# Fitting a helical minibinder to the Pourcelvirus integrase

The binder covers a patch of Pourcelvirus integrase made of short strands and the loops around them. Aromatic and aliphatic side chains form the middle of this surface, with charged residues, mostly lysine and arginine, around the rim. The 67-residue minibinder meets it with its second and third helices and the loop between them.

Target sequence: MNKWRVFPLRIGGKWAICTDNGEGYIFLKDGDKYVRFVSKSAAQARVDEENSYMALEQKHLGDADKKTGIYSPVASKDQVLEFLQNACRAYGAYEVTKMLCEVTKASSEEFLTHGNTGAIIHADAKILHTAVLHMAISHPLRAMDLKGLT

Starting binder: SMSYEEAIAELLAAASGYSASIREMMVEEFRYIYEMLGGPLTRLSFENTKDFVMESVLEEAAEEAAN

Here is the predicted structure of the unmutated complex.
């Protein structure tokens, strides 16, 4: 699939996002609705985000060919959001963030030799760890759990 | 592949429940996109462009009505 690009619409003077998937042109959707932006810069920022995700996903898939299933496109973003929503209902955002921090740290160790992918995962793990500490100190009841974080 | 004339006929059939003004806006936007992207129309490319055009025109019309 080719990179996403900004597409100027005639109607409303707005900006859409499209790509050519080899079988035809497709337009970017958020869920069931096509995205349209009032400004070109907003559309370009979204294009850059989607292209960056696509590049990271392709690199991750290539690395996963040698390992079973650690990063896989088998779940859509919508399915992942549903799982996170259910997890947050069951455990709360603080606990889910702690779990994400642990998963990200484990992934960073697994991909230490994978260049930019490993470095990105390591940086994300540091940011998540800091977020967990901030969440823990922001409420007195959570401060009782801080002893479990090293 | 589809001819442009076949595509417009199918677009107009899909839009038959809307006003003449809305149908005209859909045809104009479809033609614009067709000319900008080029290439032959496949069934898939037509369906994608039709859905996108119809949604875009209807949303823009609703925004104008709300102002």
């Amino acid at each position: 699939m080719n990179k996403w690009r900004v597409f100027p619409l005639r109607i409303g003077g707005k900006w859409a996002i499209c790509t050519d998937n080899g079988e035809g042109y497709i337009f970017l959707k958020d869920g069931d609705k096509y995205v349209r932006f009032v400004s070109k810069s907003a559309a370009q920022a979204r294009v850059d985000e989607e292209n960056s995700y696509m590049a990271l996903e392709q690199k991750h898939l290539g690395d996963a060919d040698k390992k079973t299933g650690i990063y896989s496109p088998v779940a859509s973003k919508d399915q992942v959001l549903e799982f996170l929503q259910n997890a947050c209902r069951a455990y709360g955002a603080y606990e889910v963030t702690k779990m994400l921090c642990e998963v990200t740290k484990a992934s960073s160790e697994e991909f230490l030799t994978h260049g930019n992918t490993g470095a990105i995962i390591h940086a994300d793990a540091k940011i998540l760890h800091t977020a967990v500490l901030h969440m823990a100190i922001s409420h007195p009841l959570r401060a009782m759990d801080l002893k479990g974080l090293t | 592949s589809m001819s442009y004339e076949e595509a417009i006929a199918e677009l107009l059939a899909a839009a038959s429940g809307y006003s003449a003004s809305i149908r005209e806006m859909m045809v104009e936007e479809f033609r614009y996109i067709y000319e900008m992207l080029g290439g032959p129309l496949t069934r898939l490319s037509f369906e994608n462009t039709k859905d996108f055009v119809m949604e875009s025109v209807l949303e823009e019309a609703a925004e104008e009505a709300a102002n």

All structures and binding outcomes here come from computation, not measurement. Each candidate is compared with the parent sequence, meaning the best design so far. Changes are always made to the binder.

## The Arg10 loop and its surroundings

The first candidate is Leu37→Val/Glu59→Ser. Leu37, in helix 2, rests on target Phe7 and Tyr25, while Glu59, in helix 3, forms salt bridges with target Lys33 and Arg36. With both changes, affinity will probably stay put. Val37 keeps only Tyr25 and Ser59 just grazes Arg36, so the lost contacts seem dispensable. The parent stays.

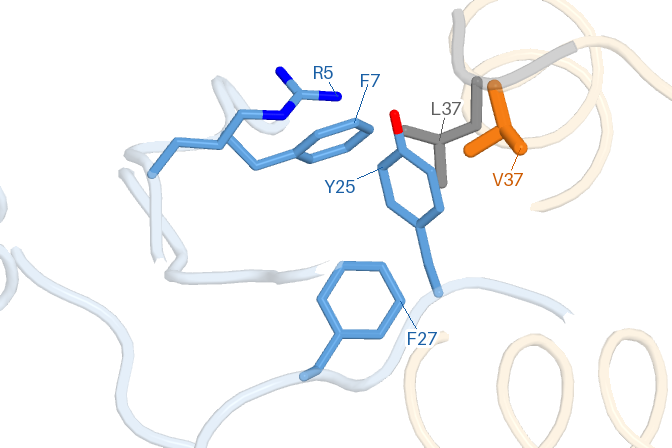
Leu37→Val near target Phe7, Tyr25 and Phe27, with the old side chain gray, the new one orange and the target's residues blue. Only one of the repeated predictions is pictured each time, with dashes for its possible hydrogen bonds; the text follows the consensus of the predictions, so the two can differ.

Glu29→Pro/Phe52→Tyr alters both helices. Glu29 hydrogen-bonds to the backbone of target Arg10 and Ile11, and Phe52 sits against target Leu9, Ala16, Phe27 and Tyr34. Predicted binding drops sharply, and no reliable pose emerges. Proline may disrupt helix 2, or the added hydroxyl may suit the greasy patch poorly.

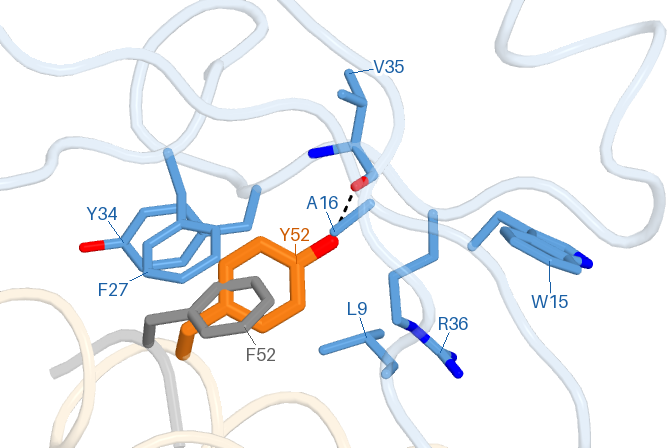
Phe52→Tyr among target Leu9, Ala16, Phe27 and Tyr34.

Val57→Met/Glu59→Trp replaces a contact with target Ile11 and the salt bridges to Lys33 and Arg36. This variant's predicted affinity decreases. Met57 still meets Ile11, Trp59 hardly reaches Arg36, and binder Glu29 loses its backbone bonds. Since serine was tolerated at 59, added bulk seems a likelier cause than lost charge.

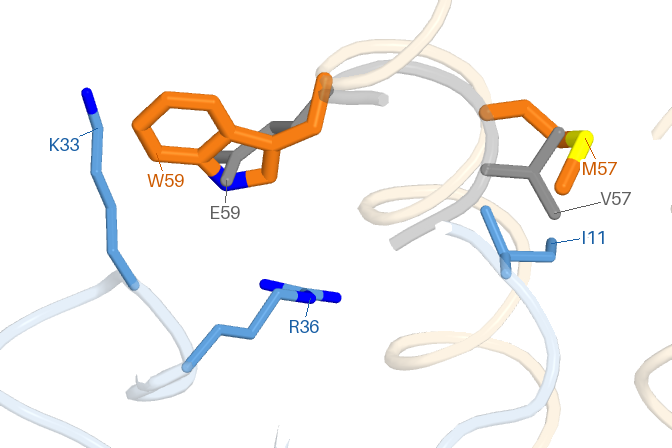
Val57→Met/Glu59→Trp with target Ile11, Lys33 and Arg36.

Glu29→Asp shortens the side chain that bonds to the backbone of target Arg10 and Ile11. Affinity will probably hold steady. Asp29 gives up those bonds but forms a salt bridge with Arg10, apparently an even trade. The parent is unchanged.

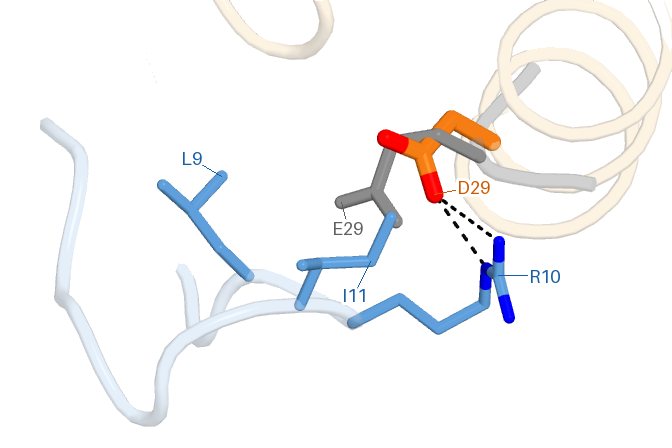
Glu29→Asp beside target Leu9, Arg10 and Ile11.

Glu24→Lys reverses a helix 2 charge that has no lasting contact with the target. Predicted binding goes up, and this becomes the parent sequence. Lys24 makes no steady contact either, but binder Ile33 now reaches target Phe27, and binder Asn48 engages Ile26 and the Phe27 backbone. The effect is presumably indirect, perhaps through charge balance in an acidic binder.

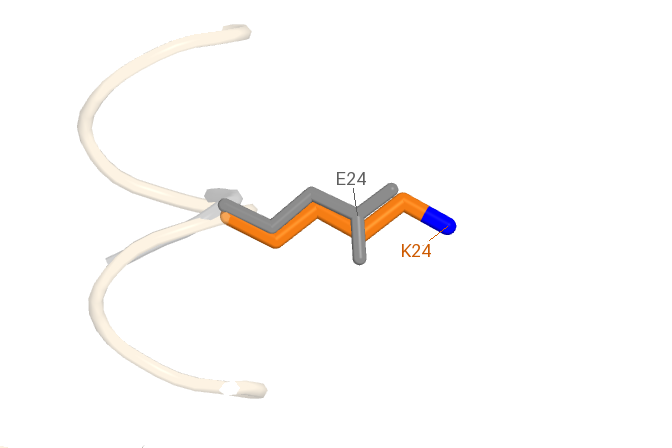
Glu24→Lys, with no target residue close enough to draw.

## The charged rim

Next comes Glu28→Ser/Glu29→Asn/Asp51→Arg/Glu63→Phe. Glu28 and Glu29 engage target Arg10, Asp51 leans on Tyr34, and Glu63 pairs with Lys14. The variant's predicted affinity falls steeply, with no dependable pose. Stripping four acids from a face that meets a basic rim is a plausible cause, though no single change can be blamed.

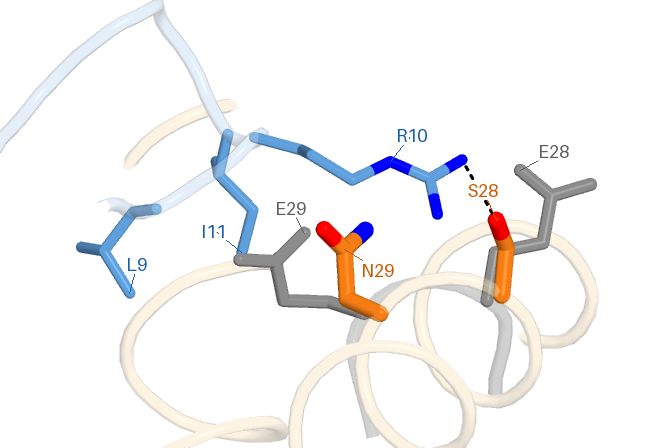
Glu28→Ser/Glu29→Asn near target Leu9, Arg10 and Ile11.

In Ser45→Asn/Glu60→Arg, the old serine bonds to the backbone of target Tyr25, and the old glutamate touches Ile11 and Gly12 while pairing with Lys14 and Arg36. Affinity will probably be much lower. Asn45 preserves the backbone bond, but Arg60 loses the salt bridges and likely repels its former partners.

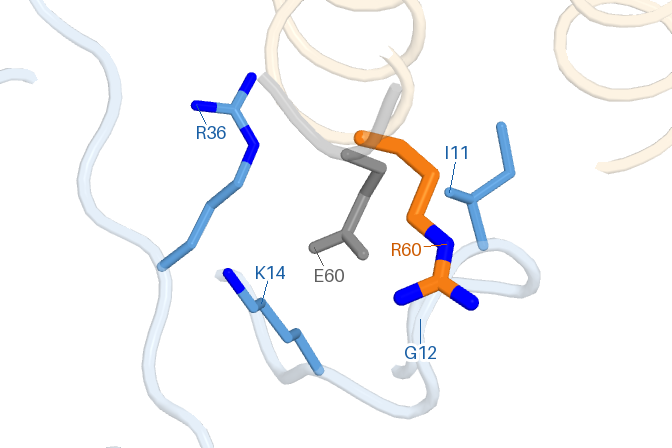
Glu60→Arg with target Ile11, Gly12, Lys14 and Arg36.

## The strand from Tyr25 to Phe27 and its neighbors

Ala13→Glu/Leu37→Gly/Pro40→Lys/Asn48→Asp spans the binder. Ala13, in helix 1, and Pro40, in the loop, make no steady target contact. Leu37 lies on target Phe7 and Tyr25, and Asn48 touches Ile26 and bonds to Tyr34 and the Phe27 backbone. Predicted binding improves, and all four changes enter the parent sequence.

Glu13 stays clear of the target, Gly37 only skims Tyr25, and Lys40 reaches Glu23. Asp48 keeps the asparagine's contacts, packs against Tyr34 and adds a bond to it through its own backbone. Binder Met36 gains a backbone bond to target Tyr25. A closer fit along this strand may explain the gain, but the credit cannot be divided.

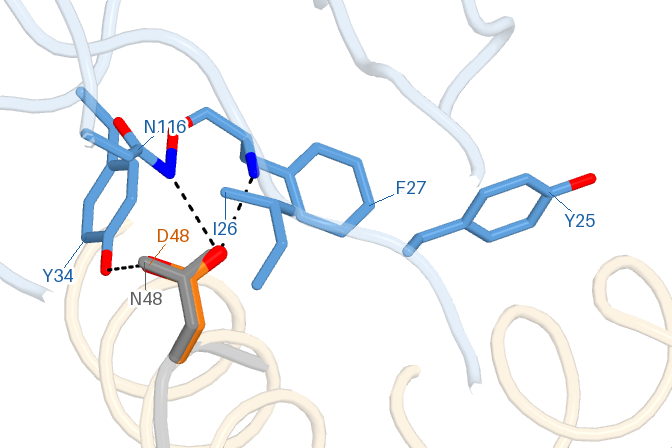
Asn48→Asp by target Ile26, Phe27 and Tyr34, with the old binder laid onto the new pose.

Lys40→Asn/Asp48→Val revisits the contact with target Glu23 and the bonds to Phe27 and Tyr34. This variant's predicted affinity decreases. Asn40 leaves the target, and Val48 only brushes it. Valine's side chain cannot hydrogen-bond, which probably contributes.

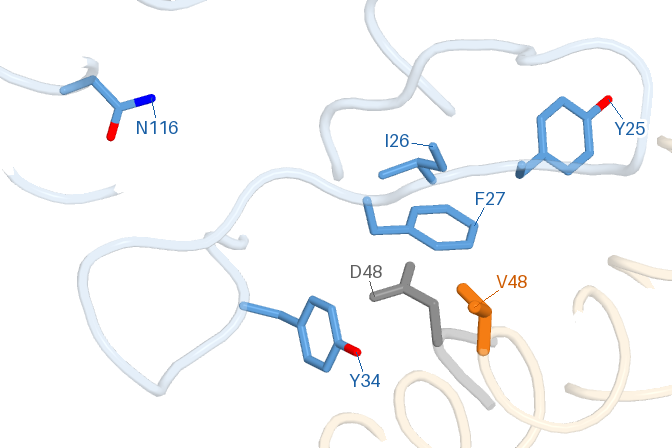
Asp48→Val near target Tyr25, Ile26, Phe27 and Tyr34.

## The aromatic center and its borders

Another candidate combines Ile33→Gln/Met36→Ile/Glu60→Ile/Glu63→Arg. Binder Ile33 covers target Phe7, Tyr25 and Phe27, and Met36 touches Phe7 and bonds to Tyr25. Both glutamates pair with target Lys14. Affinity will probably fall a long way, and the model finds no convincing pose. A polar group among aromatic rings and the loss of Lys14's partners could each be costly.

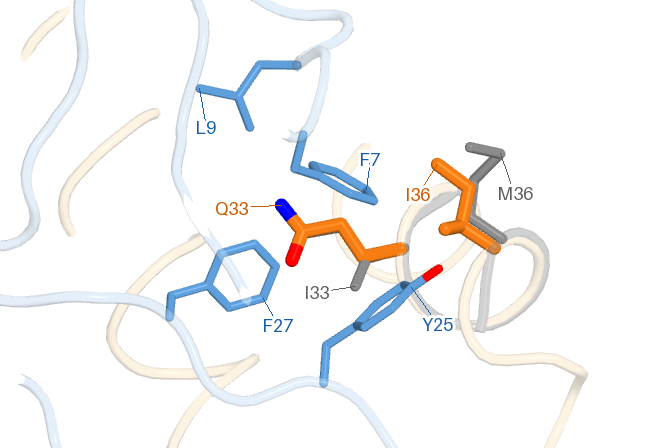
Ile33→Gln/Met36→Ile near target Phe7, Leu9, Tyr25 and Phe27, with the variant laid onto the earlier design's pose.

Phe52→Asn/Val57→Arg puts polar groups where the binder meets target Leu9, Ala16, Phe27 and Tyr34, and nearby Ile11. Predicted binding goes down. Asn52 bonds to target Arg36 but lets go of Leu9 and Ala16, while Arg57 scarcely meets Ile11. The new bond probably cannot repay the lost hydrophobic contact.

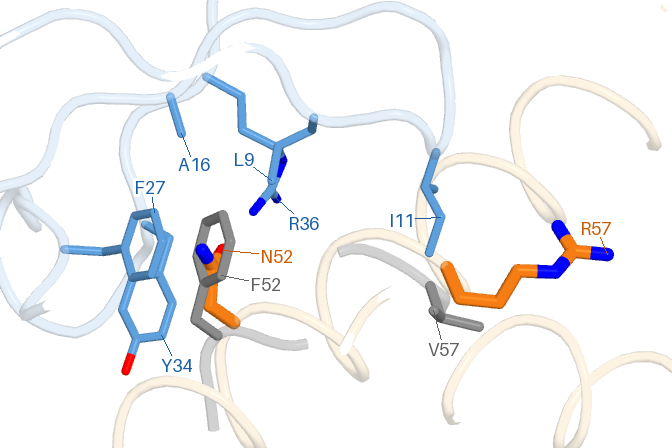
Phe52→Asn/Val57→Arg with target Leu9, Ile11, Phe27, Tyr34 and Arg36.

Asp48→Pro changes only the helix 3 residue that ties together target Ile26, Phe27 and Tyr34. The variant's predicted affinity is far lower. Only the bond from its backbone to Tyr34 survives. Proline lacks a polar side chain and may also strain the helix.

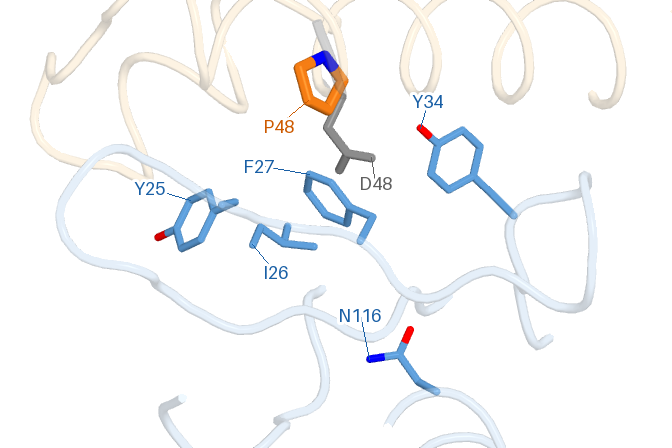
Asp48→Pro beside target Ile26, Phe27 and Tyr34.

Thr49→Val/Glu55→Asp makes two conservative swaps. Thr49 lightly touches target Tyr25 and Phe27, while Glu55 lies along Lys33, Tyr34 and Arg36, bonding to the Tyr34 backbone and pairing with Arg36. Affinity will probably decrease greatly. Val49 merely grazes Tyr25. Asp55 keeps the salt bridge but misses Lys33 and the backbone bond, and binder Asp48 slips off Ile26 and Phe27. Reach may matter at 55 as well as charge, though the valine could share the blame.

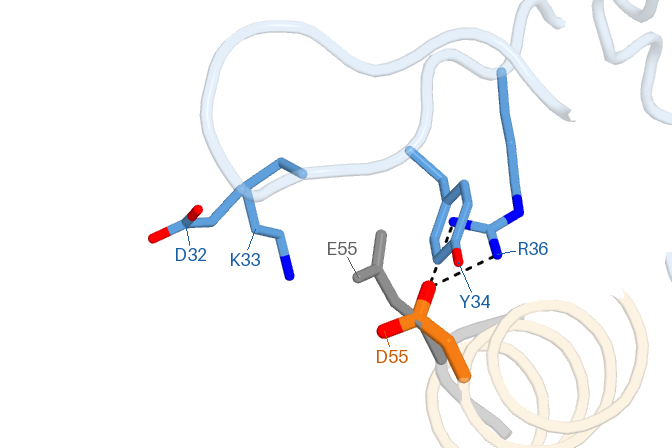
Glu55→Asp with target Lys33, Tyr34 and Arg36.

Met36→Arg/Asp48→Trp affects the binder's contacts with target Phe7 and Tyr25, and its bonds to Phe27 and Tyr34. Predicted binding weakens. The new arginine keeps the methionine's contacts and adds target Pro8. Trp48 lies on Asn21 and Ile26 without any of the aspartate's hydrogen bonds, again suggesting that position 48 needs a small polar group.

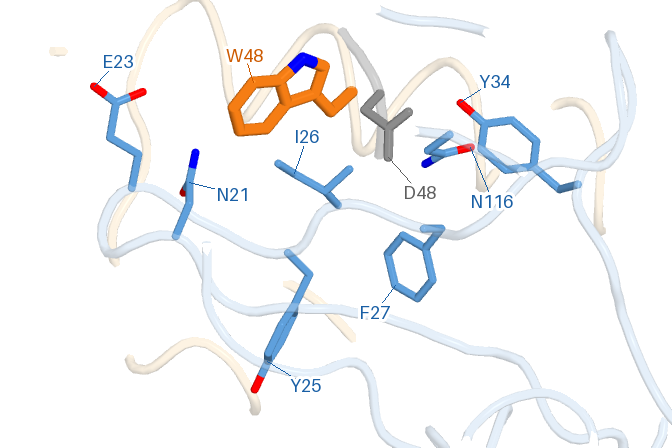
Asp48→Trp near target Asn21, Ile26, Phe27 and Tyr34.

## The surface around Ile11, Leu9 and Tyr25

Val57→Leu slightly enlarges a side chain that touches target Ile11. This variant's predicted affinity decreases. Leu57 still touches Ile11, but binder Tyr32 loses target Leu9, and binder Ser56 loses its bond to target Arg36. Larger residues may unsettle the local fit, which would also agree with the methionine and arginine candidates.

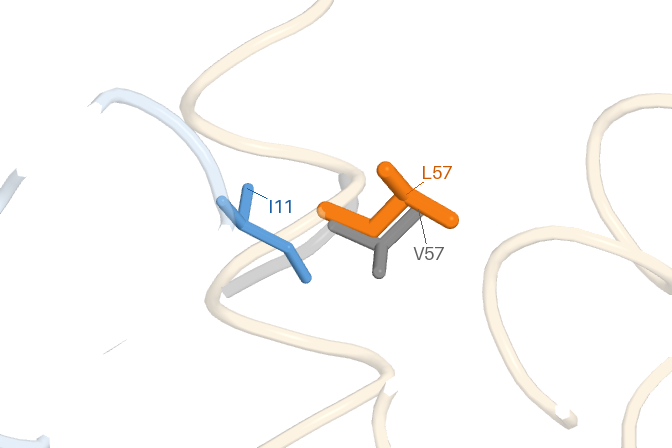
Val57→Leu against target Ile11.

Tyr32→Ile/Gly37→Ser lies wholly in helix 2. Tyr32 spreads across target Phe7, Leu9 and Arg10 and bonds to the Pro8 backbone, whereas Gly37 only skims Tyr25. Affinity will probably decrease. Ser37 packs against Tyr25, but Ile32 retains just Arg10. Isoleucine likely cannot replace the broad ring and its hydroxyl.

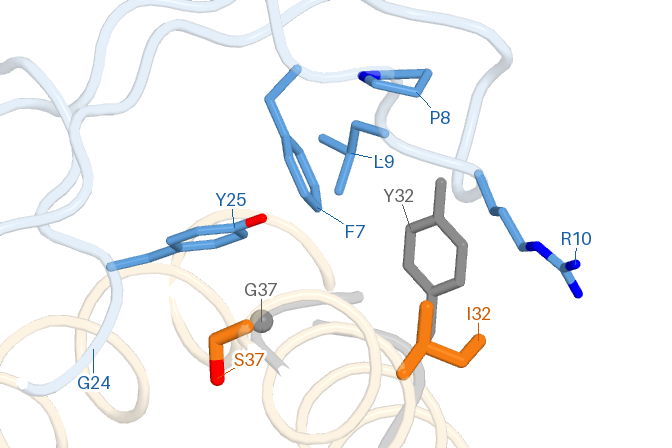
Tyr32→Ile/Gly37→Ser with target Phe7, Pro8, Leu9, Arg10 and Tyr25.

In Ser45→Thr/Phe52→Met, the serine bonds to the backbone of target Glu23 and touches Gly24, and the phenylalanine contacts Leu9, Ala16, Phe27 and Tyr34. Predicted binding goes up, and both changes join the parent sequence. Thr45 keeps the bond and packs along the stretch from Glu23 to Ile26, while Met52 holds every partner but Ala16. Threonine's extra methyl and methionine's flexibility may both help, though neither is tested alone.

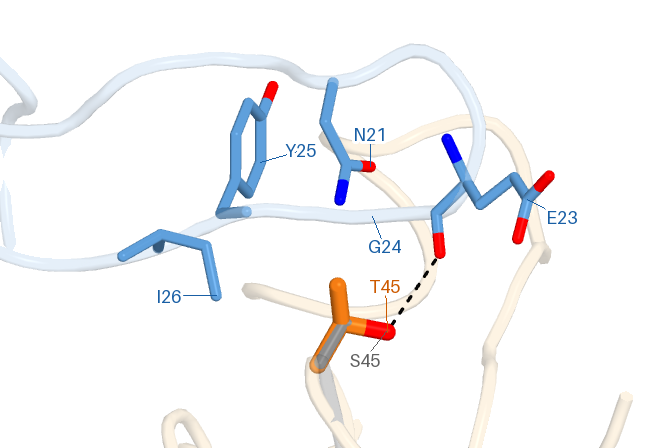
Ser45→Thr alongside target Glu23, Gly24, Tyr25 and Ile26.

Gly37→Leu/Thr45→Leu/Met52→Ile/Glu59→Phe makes the binding face greasier. Gly37 is just within reach of target Tyr25, Thr45 follows Glu23 to Ile26, Met52 meets Leu9, Phe27 and Tyr34, and Glu59 pairs with Lys33 and Arg36. The variant's predicted affinity plunges. Leu37 reaches Phe7 and Phe27 and Ile52 keeps the methionine's partners, but Leu45 disengages and Phe59 makes only glancing contact. Binder Met36 also loses its bond to Tyr25. Added bulk and lost polar anchors plausibly loosen the hold on the strand.

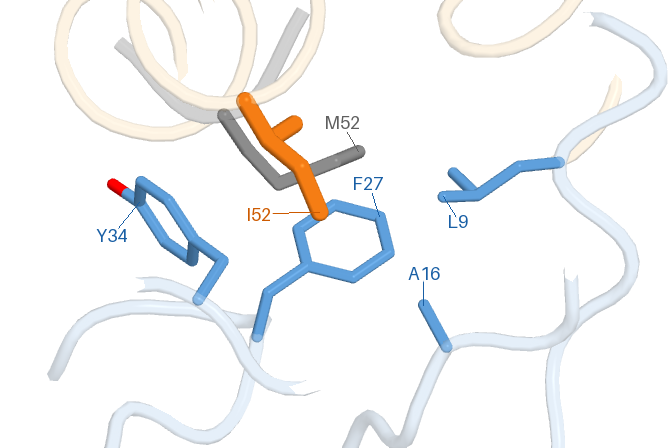
Met52→Ile among target Leu9, Ala16, Phe27 and Tyr34.

## What this surface asks of a binder

The best design is the Ser45→Thr/Phe52→Met candidate, which also inherits Glu24→Lys and Ala13→Glu/Leu37→Gly/Pro40→Lys/Asn48→Asp. It has a confidently modelled interface and is predicted to bind far better than the starting binder.

Final binder: SMSYEEAIAELLEAASGYSASIRKMMVEEFRYIYEMGGGKLTRLTFEDTKDMVMESVLEEAAEEAAN

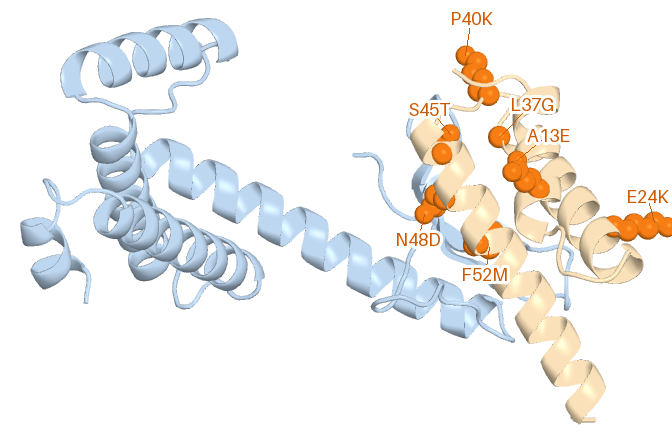
The whole final complex, with the target pale blue, the binder pale orange and side chains that differ from the start shown as orange spheres.

The predictions favor hydrophobic cover over target Phe7, Leu9, Tyr25 and Phe27, supplied by binder Tyr32, Ile33, Met36 and Met52, with Tyr32 also bonding to the target backbone. Beside that center they favor small hydrogen-bonding side chains: threonine at binder position 45 for the Glu23 backbone, and aspartate at 48 for Tyr34 and the Phe27 backbone.

Around the rim they favor acids. Glutamate or aspartate serves at binder position 29, facing target Arg10. Glutamate at 55 reaches the Tyr34 backbone, and glutamates at 60 and 63 meet target Lys14 and Arg36, while the one at 59 looks more expendable. Position 57 does best as valine, and 37 can be as small as glycine.

The predictions argue against proline in the contacting helices, positive charge facing the basic rim, and hydrophobic replacements for the polar anchors. Many of these preferences rest on changes made together, so the clearest single-position evidence is for Lys24, Asp48, Val57 and the choice of acid at 29.